Q: The target is a DUF4258 domain-containing protein from Bacillota, and the binder is a 71-residue minibinder.

Target sequence: MDTIKIEDIQALCNARKIIWSSHCAQRLIKRNIPKADVKNALLNGEIIEQYPTDYPYPSCLVLGLTLKQLYLHVVGAIGNEALFMITAYYPNRDKWMPDFKTRKEQKQ

Starting design: QSEPVLFFERYRQHVHALGAPVEKEILKIPSAKKRAQAIMNLFFLVADNADKMTFKELMKEARKIVKKGKQ

Backbone model:
């Protein structure tokens, strides 16, 4: 099992070793999220969930800010010396507490 | 649930369900280069198709990737 460090994400981002999945690229366009905002969120963000058993590459969820200071969730995986962008979105309160780091309980 | 959260949940479900059976077969690929390429192809299979393929369809395509890597 591998855990991802935010420093590893930031180093790959700064080295321009980002690979965008086709799904991620299409959804960024639909959601009006510029790649620059994703990169800013990665460079100034924090990992809020780890998925070390994801196969084939471990993945994580990053919380960061867009250039206009809006909260952004970014999902990425690290493998083969690259950062693979899986998806990104503006989080909402349906599943997240106001800090957008803590999941809401789903019942009771 | 919003569409992006549903995609992420489906992505995670698929990588979890595929991982155990596919990992054993990937490790049997003797060439490190072919093994690395099969791994990357598997990643993109799931990342690009989690919201439009069933698990059965993904598993069928994943097995093709493994077979190609063993040739």

How does this design sit on the target?

A: Every structure and binding outcome here is computed rather than measured. Two binder helices form the interface. On helix 1, Glu3 makes salt bridges with the target's Arg27 and Arg31, Phe7, Phe8 and Tyr11 lie against residues mostly in the target's strands, and Arg12 pairs with the target's Asp54. On helix 2, Ile39, Met40, Phe43 and Phe44 cover a largely hydrophobic patch that includes the target's Pro56, Tyr57 and Phe84, while Asp48 and Asp51 make polar contacts with a target helix. This design is the initial reference, and any variant that outranks the reference takes its place.

Q: The first trial is Asp51→Leu, on helix 2, where the aspartate forms a salt bridge with the target's Arg27. Is the predicted effect on affinity positive, negative or null?

A: Positive, and Leu51 is carried forward. The leucine only grazes the target's His23 and Arg27, while elsewhere the binder's Val15 gains contact with the target's Tyr55. The salt bridge appears dispensable. Leucine favors a helix more than aspartate does, which may help, but the local contacts do not explain the gain.

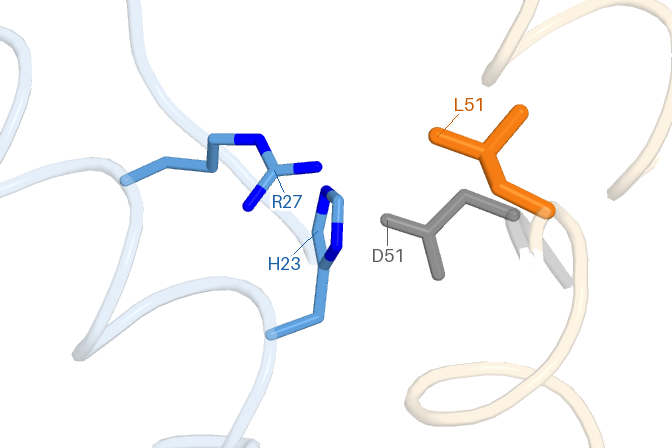
Asp51→Leu, with the old side chain in gray, the new one in orange, and the target's His23 and Arg27 in blue. Throughout, dashed lines are the polar contacts of just the one model drawn; the text follows the consensus of the predictions, so the two can differ.

Q: Phe7, on binder helix 1, rests against the target's His23, Ile86 and Thr87. What happens to binding with Phe7→Ile?

A: Predicted binding decreases sharply, so the reference keeps Phe7. The variant has no reliable placement on the target. A shorter, branched side chain probably cannot fill the space of the flat ring, even though it is hydrophobic.

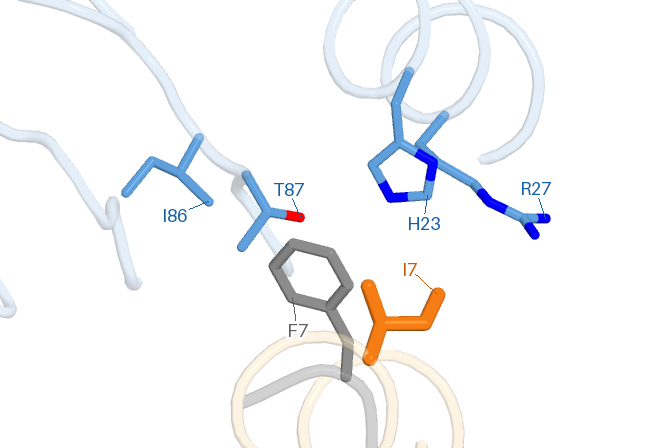
Phe7→Ile beside the target's His23, Arg27, Ile86 and Thr87.

Q: Does Phe7→Tyr, at that same site, push the modelled affinity up or down?

A: Up, and Tyr7 joins the reference. Tyrosine meets the same target residues, His23, Ile86 and Thr87. It preserves the ring and adds a hydroxyl that may suit these partly polar surroundings, although no new hydrogen bond appears.

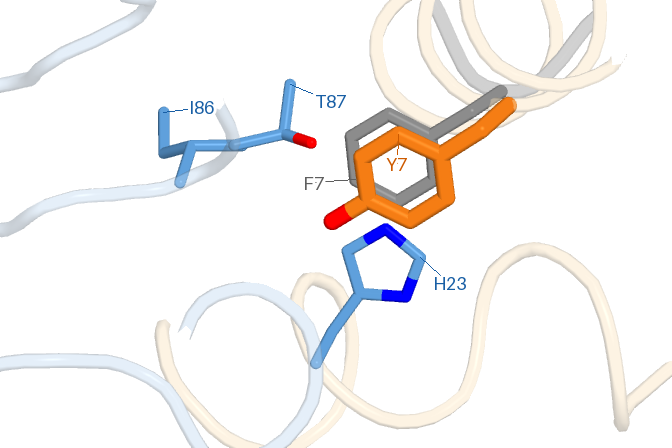
Phe7→Tyr with the target's His23, Ile86 and Thr87.

Q: Asp48, on binder helix 2, hydrogen-bonds to the backbone of the target's Ser22 and His23 and sits against Ser22. Is Asp48→Met a favorable replacement?

A: No, it is predicted to be strongly unfavorable, and Asp48 stays. Methionine loses the hydrogen bonds and hardly reaches either residue. These target residues begin a helix, where exposed backbone NH groups typically welcome a negative charge, so aspartate probably caps that helix in a way methionine cannot.

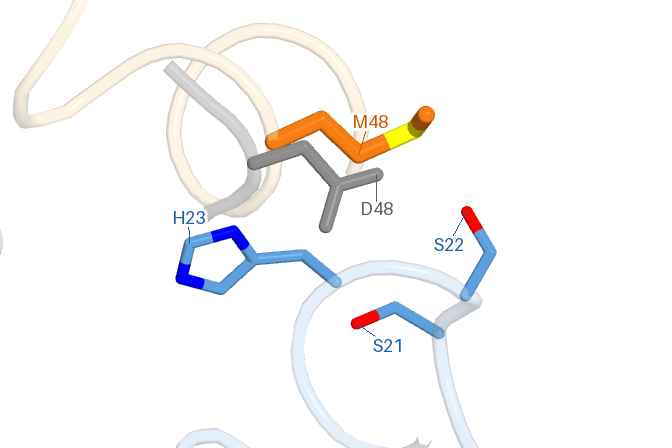
Asp48→Met near the target's Ser21, Ser22 and His23.

Q: Suppose Glu3→Leu and Asp48→Asn go in together, changing the residue that pairs with the target's Arg27 and Arg31 and the one that holds its Ser22 and His23 backbone. Would that be an upgrade?

A: No, a large predicted downgrade, and neither is kept. Leu3 leans on the target's Arg27 but makes no salt bridges. Asn48 still hydrogen-bonds to the same backbone and adds a hydrogen bond to Ser22. Both replacements remove a negative charge, which is a plausible cause, but this trial cannot divide the loss between them.

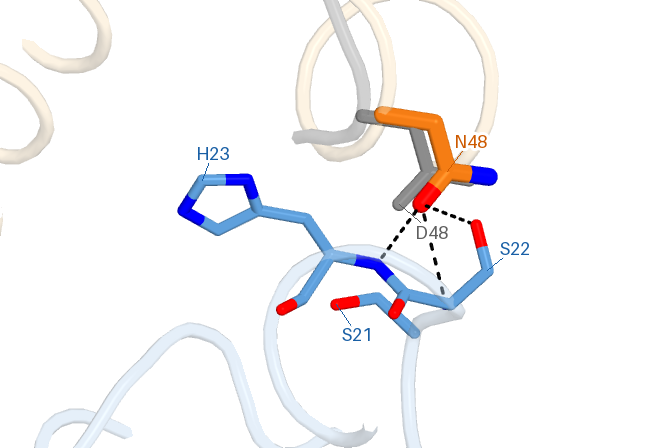
Asp48→Asn with the target's Ser21, Ser22 and His23.

Q: His16, on binder helix 1, only brushes the target's Thr53 and Asp54. Is His16→Thr expected to enhance or reduce affinity?

A: It is expected to enhance it, and Thr16 enters the reference. The threonine has no lasting contact with the target, so the contacts leave this improvement unexplained.

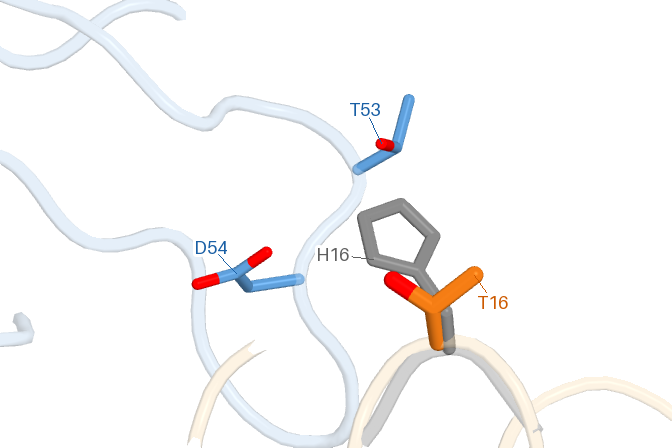
His16→Thr near the target's Thr53 and Asp54.

Q: In the reference, Glu3 lies along the target's Arg27 and forms salt bridges with it and Arg31. Is the effect of Glu3→Asp positive, negative or null?

A: Negative in the prediction, so Glu3 remains. Aspartate carries the same charge but holds no steady contact with the target. Being one methylene shorter, it probably falls short of the arginines, which suggests that reach matters as well as charge.

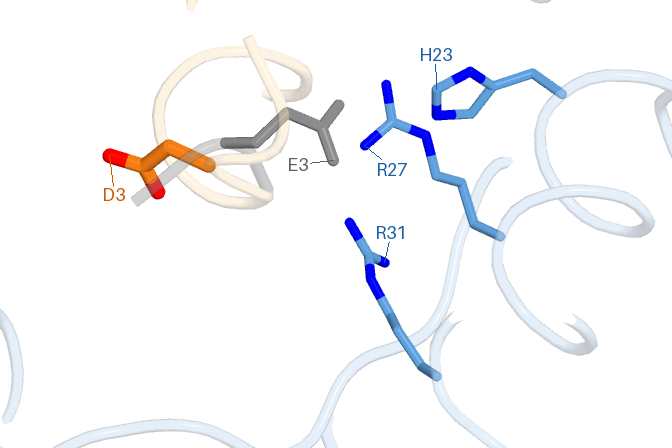
Glu3→Asp with the target's His23, Arg27 and Arg31.

Q: What happens if that arginine-pairing glutamate gives way to a larger residue, with Glu3→Tyr?

A: Computed binding decreases, and the reference is unchanged. Tyr3 settles against the target's His23 and Arg27, but that packing apparently does not repay the lost salt bridges. Of the residues tried here, only glutamate combines length with a negative charge. Elsewhere, the binder's Gln1 picks up contact with the target's Lys95.

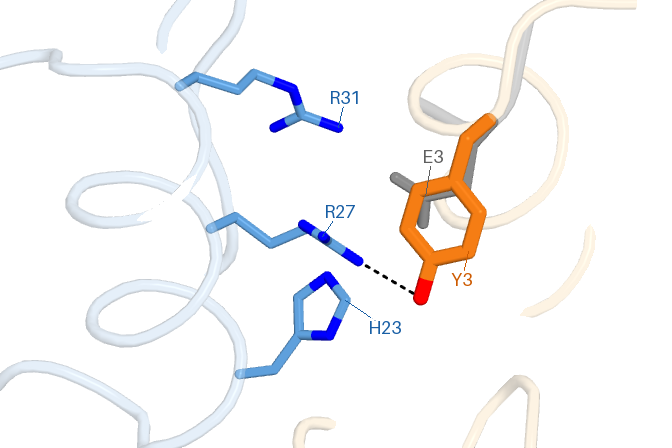
Glu3→Tyr beside the target's His23, Arg27 and Arg31.

Q: The binder's Tyr7 covers the target's His23, Ile86 and Thr87. Does Tyr7→Ser move predicted affinity up or down?

A: Far down, and Tyr7 is retained. No dependable bound arrangement emerges. Serine offers a hydroxyl without the ring, so tyrosine's value probably depends on its broad aromatic surface.

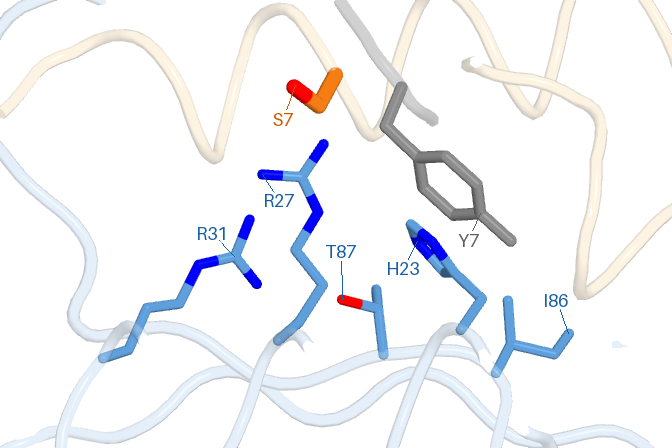
Tyr7→Ser among the target's His23, Arg27, Arg31, Ile86 and Thr87.

Q: The next trial pairs Tyr7→Leu, at the same site, with Arg12→Tyr. Arg12, on binder helix 1, touches the target's Tyr51 and forms a salt bridge with its Asp54. Is the combination favorable?

A: No, it is computed to be highly unfavorable, and both replacements are dropped. The binder cannot be placed with confidence, so there are no new contacts to interpret. Losing the ring at position 7 would fit the isoleucine and serine results, but losing the arginine may also matter, and neither replacement is tested alone.

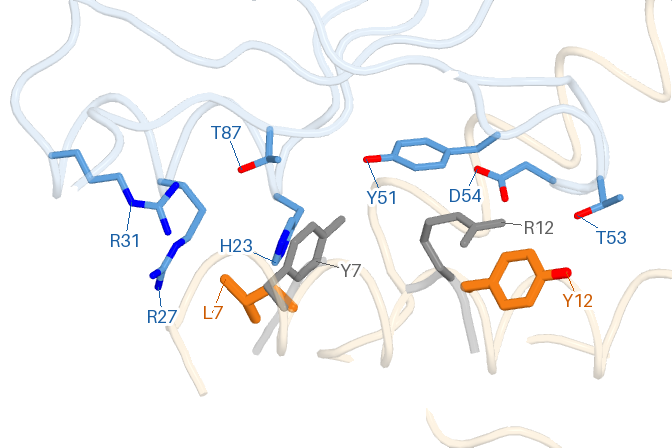
Tyr7→Leu and Arg12→Tyr with target residues including His23, Tyr51, Asp54 and Thr87.

Q: Ile39, on binder helix 2, sits against Pro56 and Tyr57 in a target loop. Would Ile39→Arg be an upgrade?

A: Yes, a predicted upgrade, and this variant becomes the reference. Arg39 contacts the same two residues, presumably through the hydrocarbon part of its side chain. Elsewhere on the binder, Glu23 gains a hydrogen bond to the target's Tyr55, Leu42 comes against that tyrosine, and Met40 gains a backbone hydrogen bond to the target's Tyr57. No new salt bridge appears, so the benefit may come from a closer fit around the whole loop.

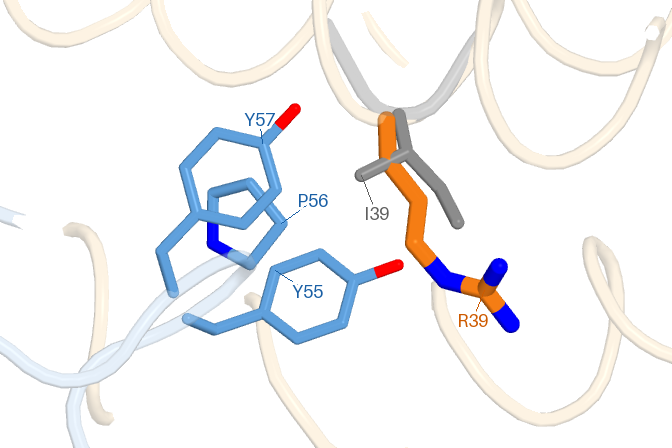
Ile39→Arg beside the target's Tyr55, Pro56 and Tyr57.

Q: Phe44, also on helix 2, lies over the target's Ile19, Ser21 and Phe84. Is Phe44→Gly expected to be affinity-enhancing or affinity-reducing?

A: It is expected to be reducing, so Phe44 stays. With no side chain, glycine makes no stable contact there. The likely cost is an uncovered, mostly hydrophobic surface, and glycine's flexibility may also loosen the binder's helix.

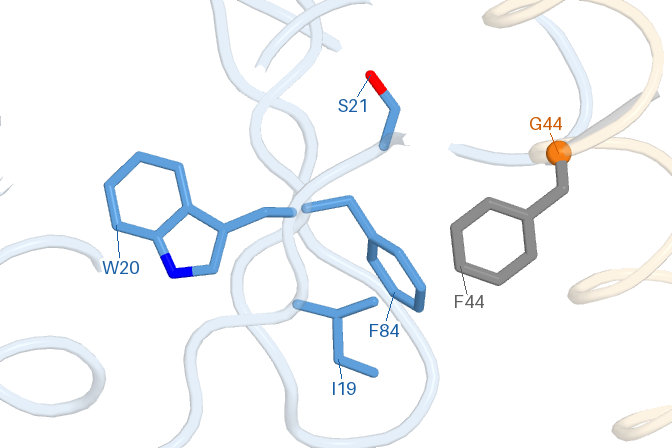
Phe44→Gly with the target's Ile19, Trp20, Ser21 and Phe84.

Q: On helix 1 of the current reference, Val5 has no steady target contact, while Phe8 presses on the target's Tyr51 and Val75. Is the joint effect of Val5→Glu and Phe8→Val positive, negative or null?

A: The predicted effect is positive, and both are carried forward. Glu5 lies against the target's Lys95 and hydrogen-bonds to its Trp96, while Val8 only skims the target's Val75 and Thr87. An acidic residue near a lysine may help, or a smaller residue at position 8 may let the helix settle more easily. Because they arrive together, neither can take the credit.

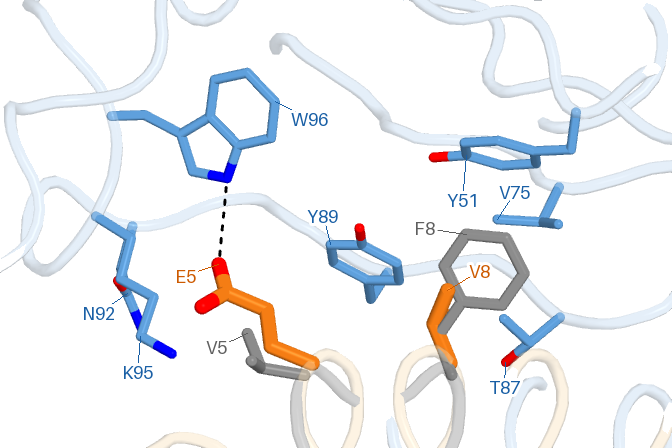
Val5→Glu and Phe8→Val with target residues including Tyr51, Val75, Thr87, Lys95 and Trp96.

Q: What happens with Tyr7→Glu, which puts an acid in place of the binder's ring on the target's His23, Ile86 and Thr87?

A: Modelled binding decreases, and the reference keeps Tyr7. Glu7 forms salt bridges with the target's Arg27 and Arg31, while the binder's Glu3 loses its bridge to Arg31 and gains one to the target's Lys30. The two acids seem to compete for a partner. The new charge pairs may explain why the loss is milder than with isoleucine or serine, but they apparently cannot make up for the ring's packing.

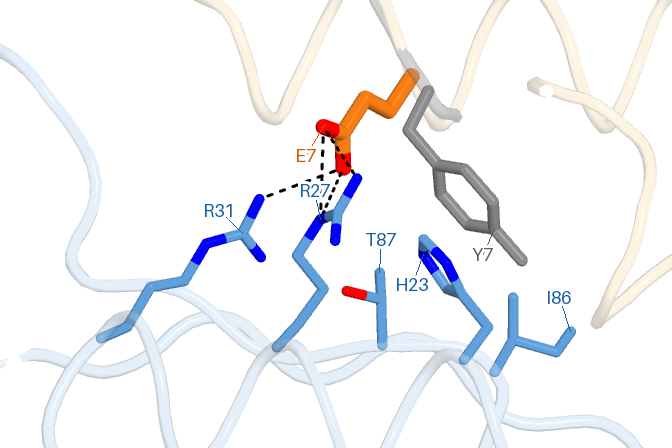
Tyr7→Glu among the target's His23, Arg27, Arg31, Ile86 and Thr87.

Q: Met40, on binder helix 2, touches the target's Phe84 and makes a backbone hydrogen bond to its Tyr57. Does Met40→Leu push predicted affinity up or down?

A: Neither direction, it seems, so Met40 remains. Leucine preserves both interactions, although the binder's Glu5 no longer rests against the target's Lys95. A hydrophobic residue of similar size appears to do the same job.

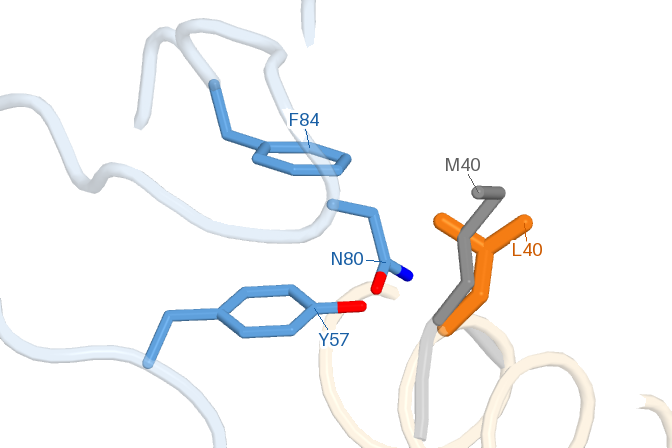
Met40→Leu near the target's Tyr57, Asn80 and Phe84.

Q: Is the smaller Met40→Val a favorable replacement at that spot beside the target's Tyr57 and Phe84?

A: It is predicted to be about neutral, and the reference stands. Valine keeps the backbone hydrogen bond and the Phe84 contact, and also touches the target's Asn80. A backbone bond needs no particular side chain, which may partly explain the tolerance here. An added contact does not necessarily improve a design.

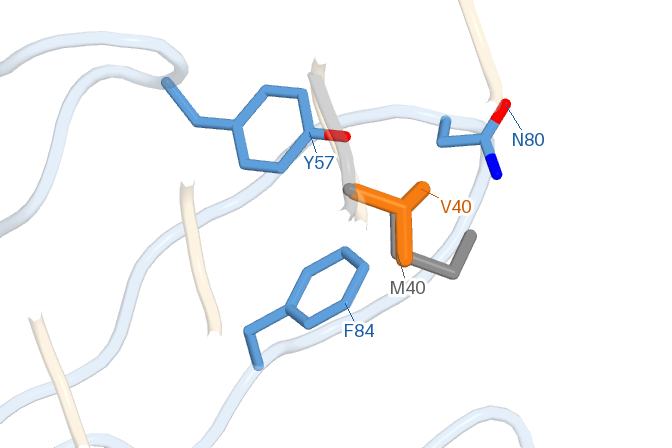
Met40→Val with the target's Tyr57, Asn80 and Phe84.

Q: On binder helix 2, Arg39 now rests on the target's Pro56, and Phe43 spans the target's Pro56, Tyr57, Phe84 and Ile86. Would Arg39→Trp with Phe43→Val be an upgrade?

A: No, a predicted downgrade, and neither is adopted. Trp39 meets the target's Tyr55 and Pro56, while Val43 keeps Pro56 and Tyr57 but loses Phe84 and Ile86. Contacts on binder helix 1 change too. Val8 gains packing against the target's Val75, and Thr16 touches the target's Tyr55 and hydrogen-bonds to its backbone. Meanwhile Val15 and Val22 lose that tyrosine, and Val15 also loses the target's Asp54. Valine may be too small to span loop and strand, or tryptophan may crowd the loop, and the trial does not separate these possibilities.

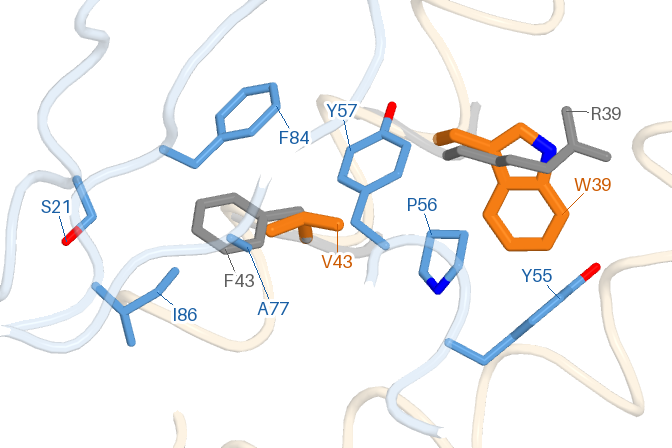
Arg39→Trp and Phe43→Val with target residues including Tyr55, Pro56, Tyr57, Phe84 and Ile86.

Q: Which design ranks highest overall?

A: The one carrying Val5→Glu, Phe7→Tyr, Phe8→Val, His16→Thr, Ile39→Arg and Asp51→Leu. Its predicted binding is far better than that of the starting design, and its interface is modelled with confidence.

Final design: QSEPELYVERYRQHVTALGAPVEKEILKIPSAKKRAQARMNLFFLVADNALKMTFKELMKEARKIVKKGKQ

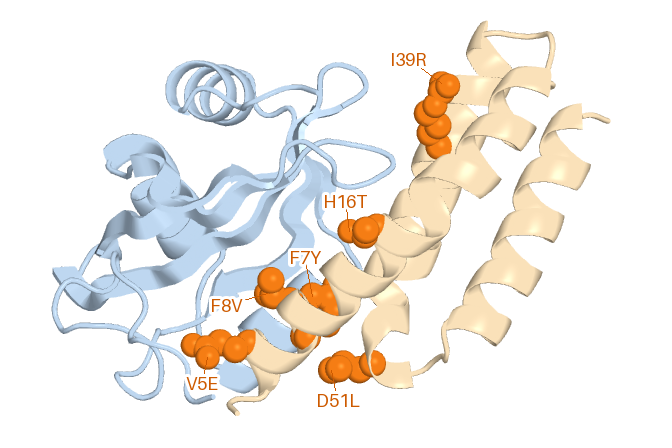
The whole final complex, with the target in pale blue, the binder in pale orange, and the side chains that differ from the start as orange spheres.

Q: What does this target want from a binder?

A: The predictions favor aromatic packing flanked by well-placed acids. Binder position 7 does best with a ring, preferably tyrosine, against the target's His23, Ile86 and Thr87. Phe44 covers the target's Ile19 and Phe84, and Phe43 probably helps beside it, though it is only changed as part of a pair. Glu3 has the length and charge to reach the target's Arg27 and Arg31, and Asp48 suits the helix that begins at the target's Ser22.

The favored design also surrounds the target's Tyr55 and Pro56 with Val15, Val22, Glu23, Arg39 and Leu42. There is more freedom elsewhere on the binder. Position 40 accepts methionine, leucine or valine, Thr16 and Leu51 are preferred despite little or no contact, and Glu5 with Val8 is favored as a pair.

The predictions argue against removing the ring at position 7, stripping position 44 to glycine, shortening or neutralizing Glu3, or trading Asp48 for a hydrophobic residue such as methionine.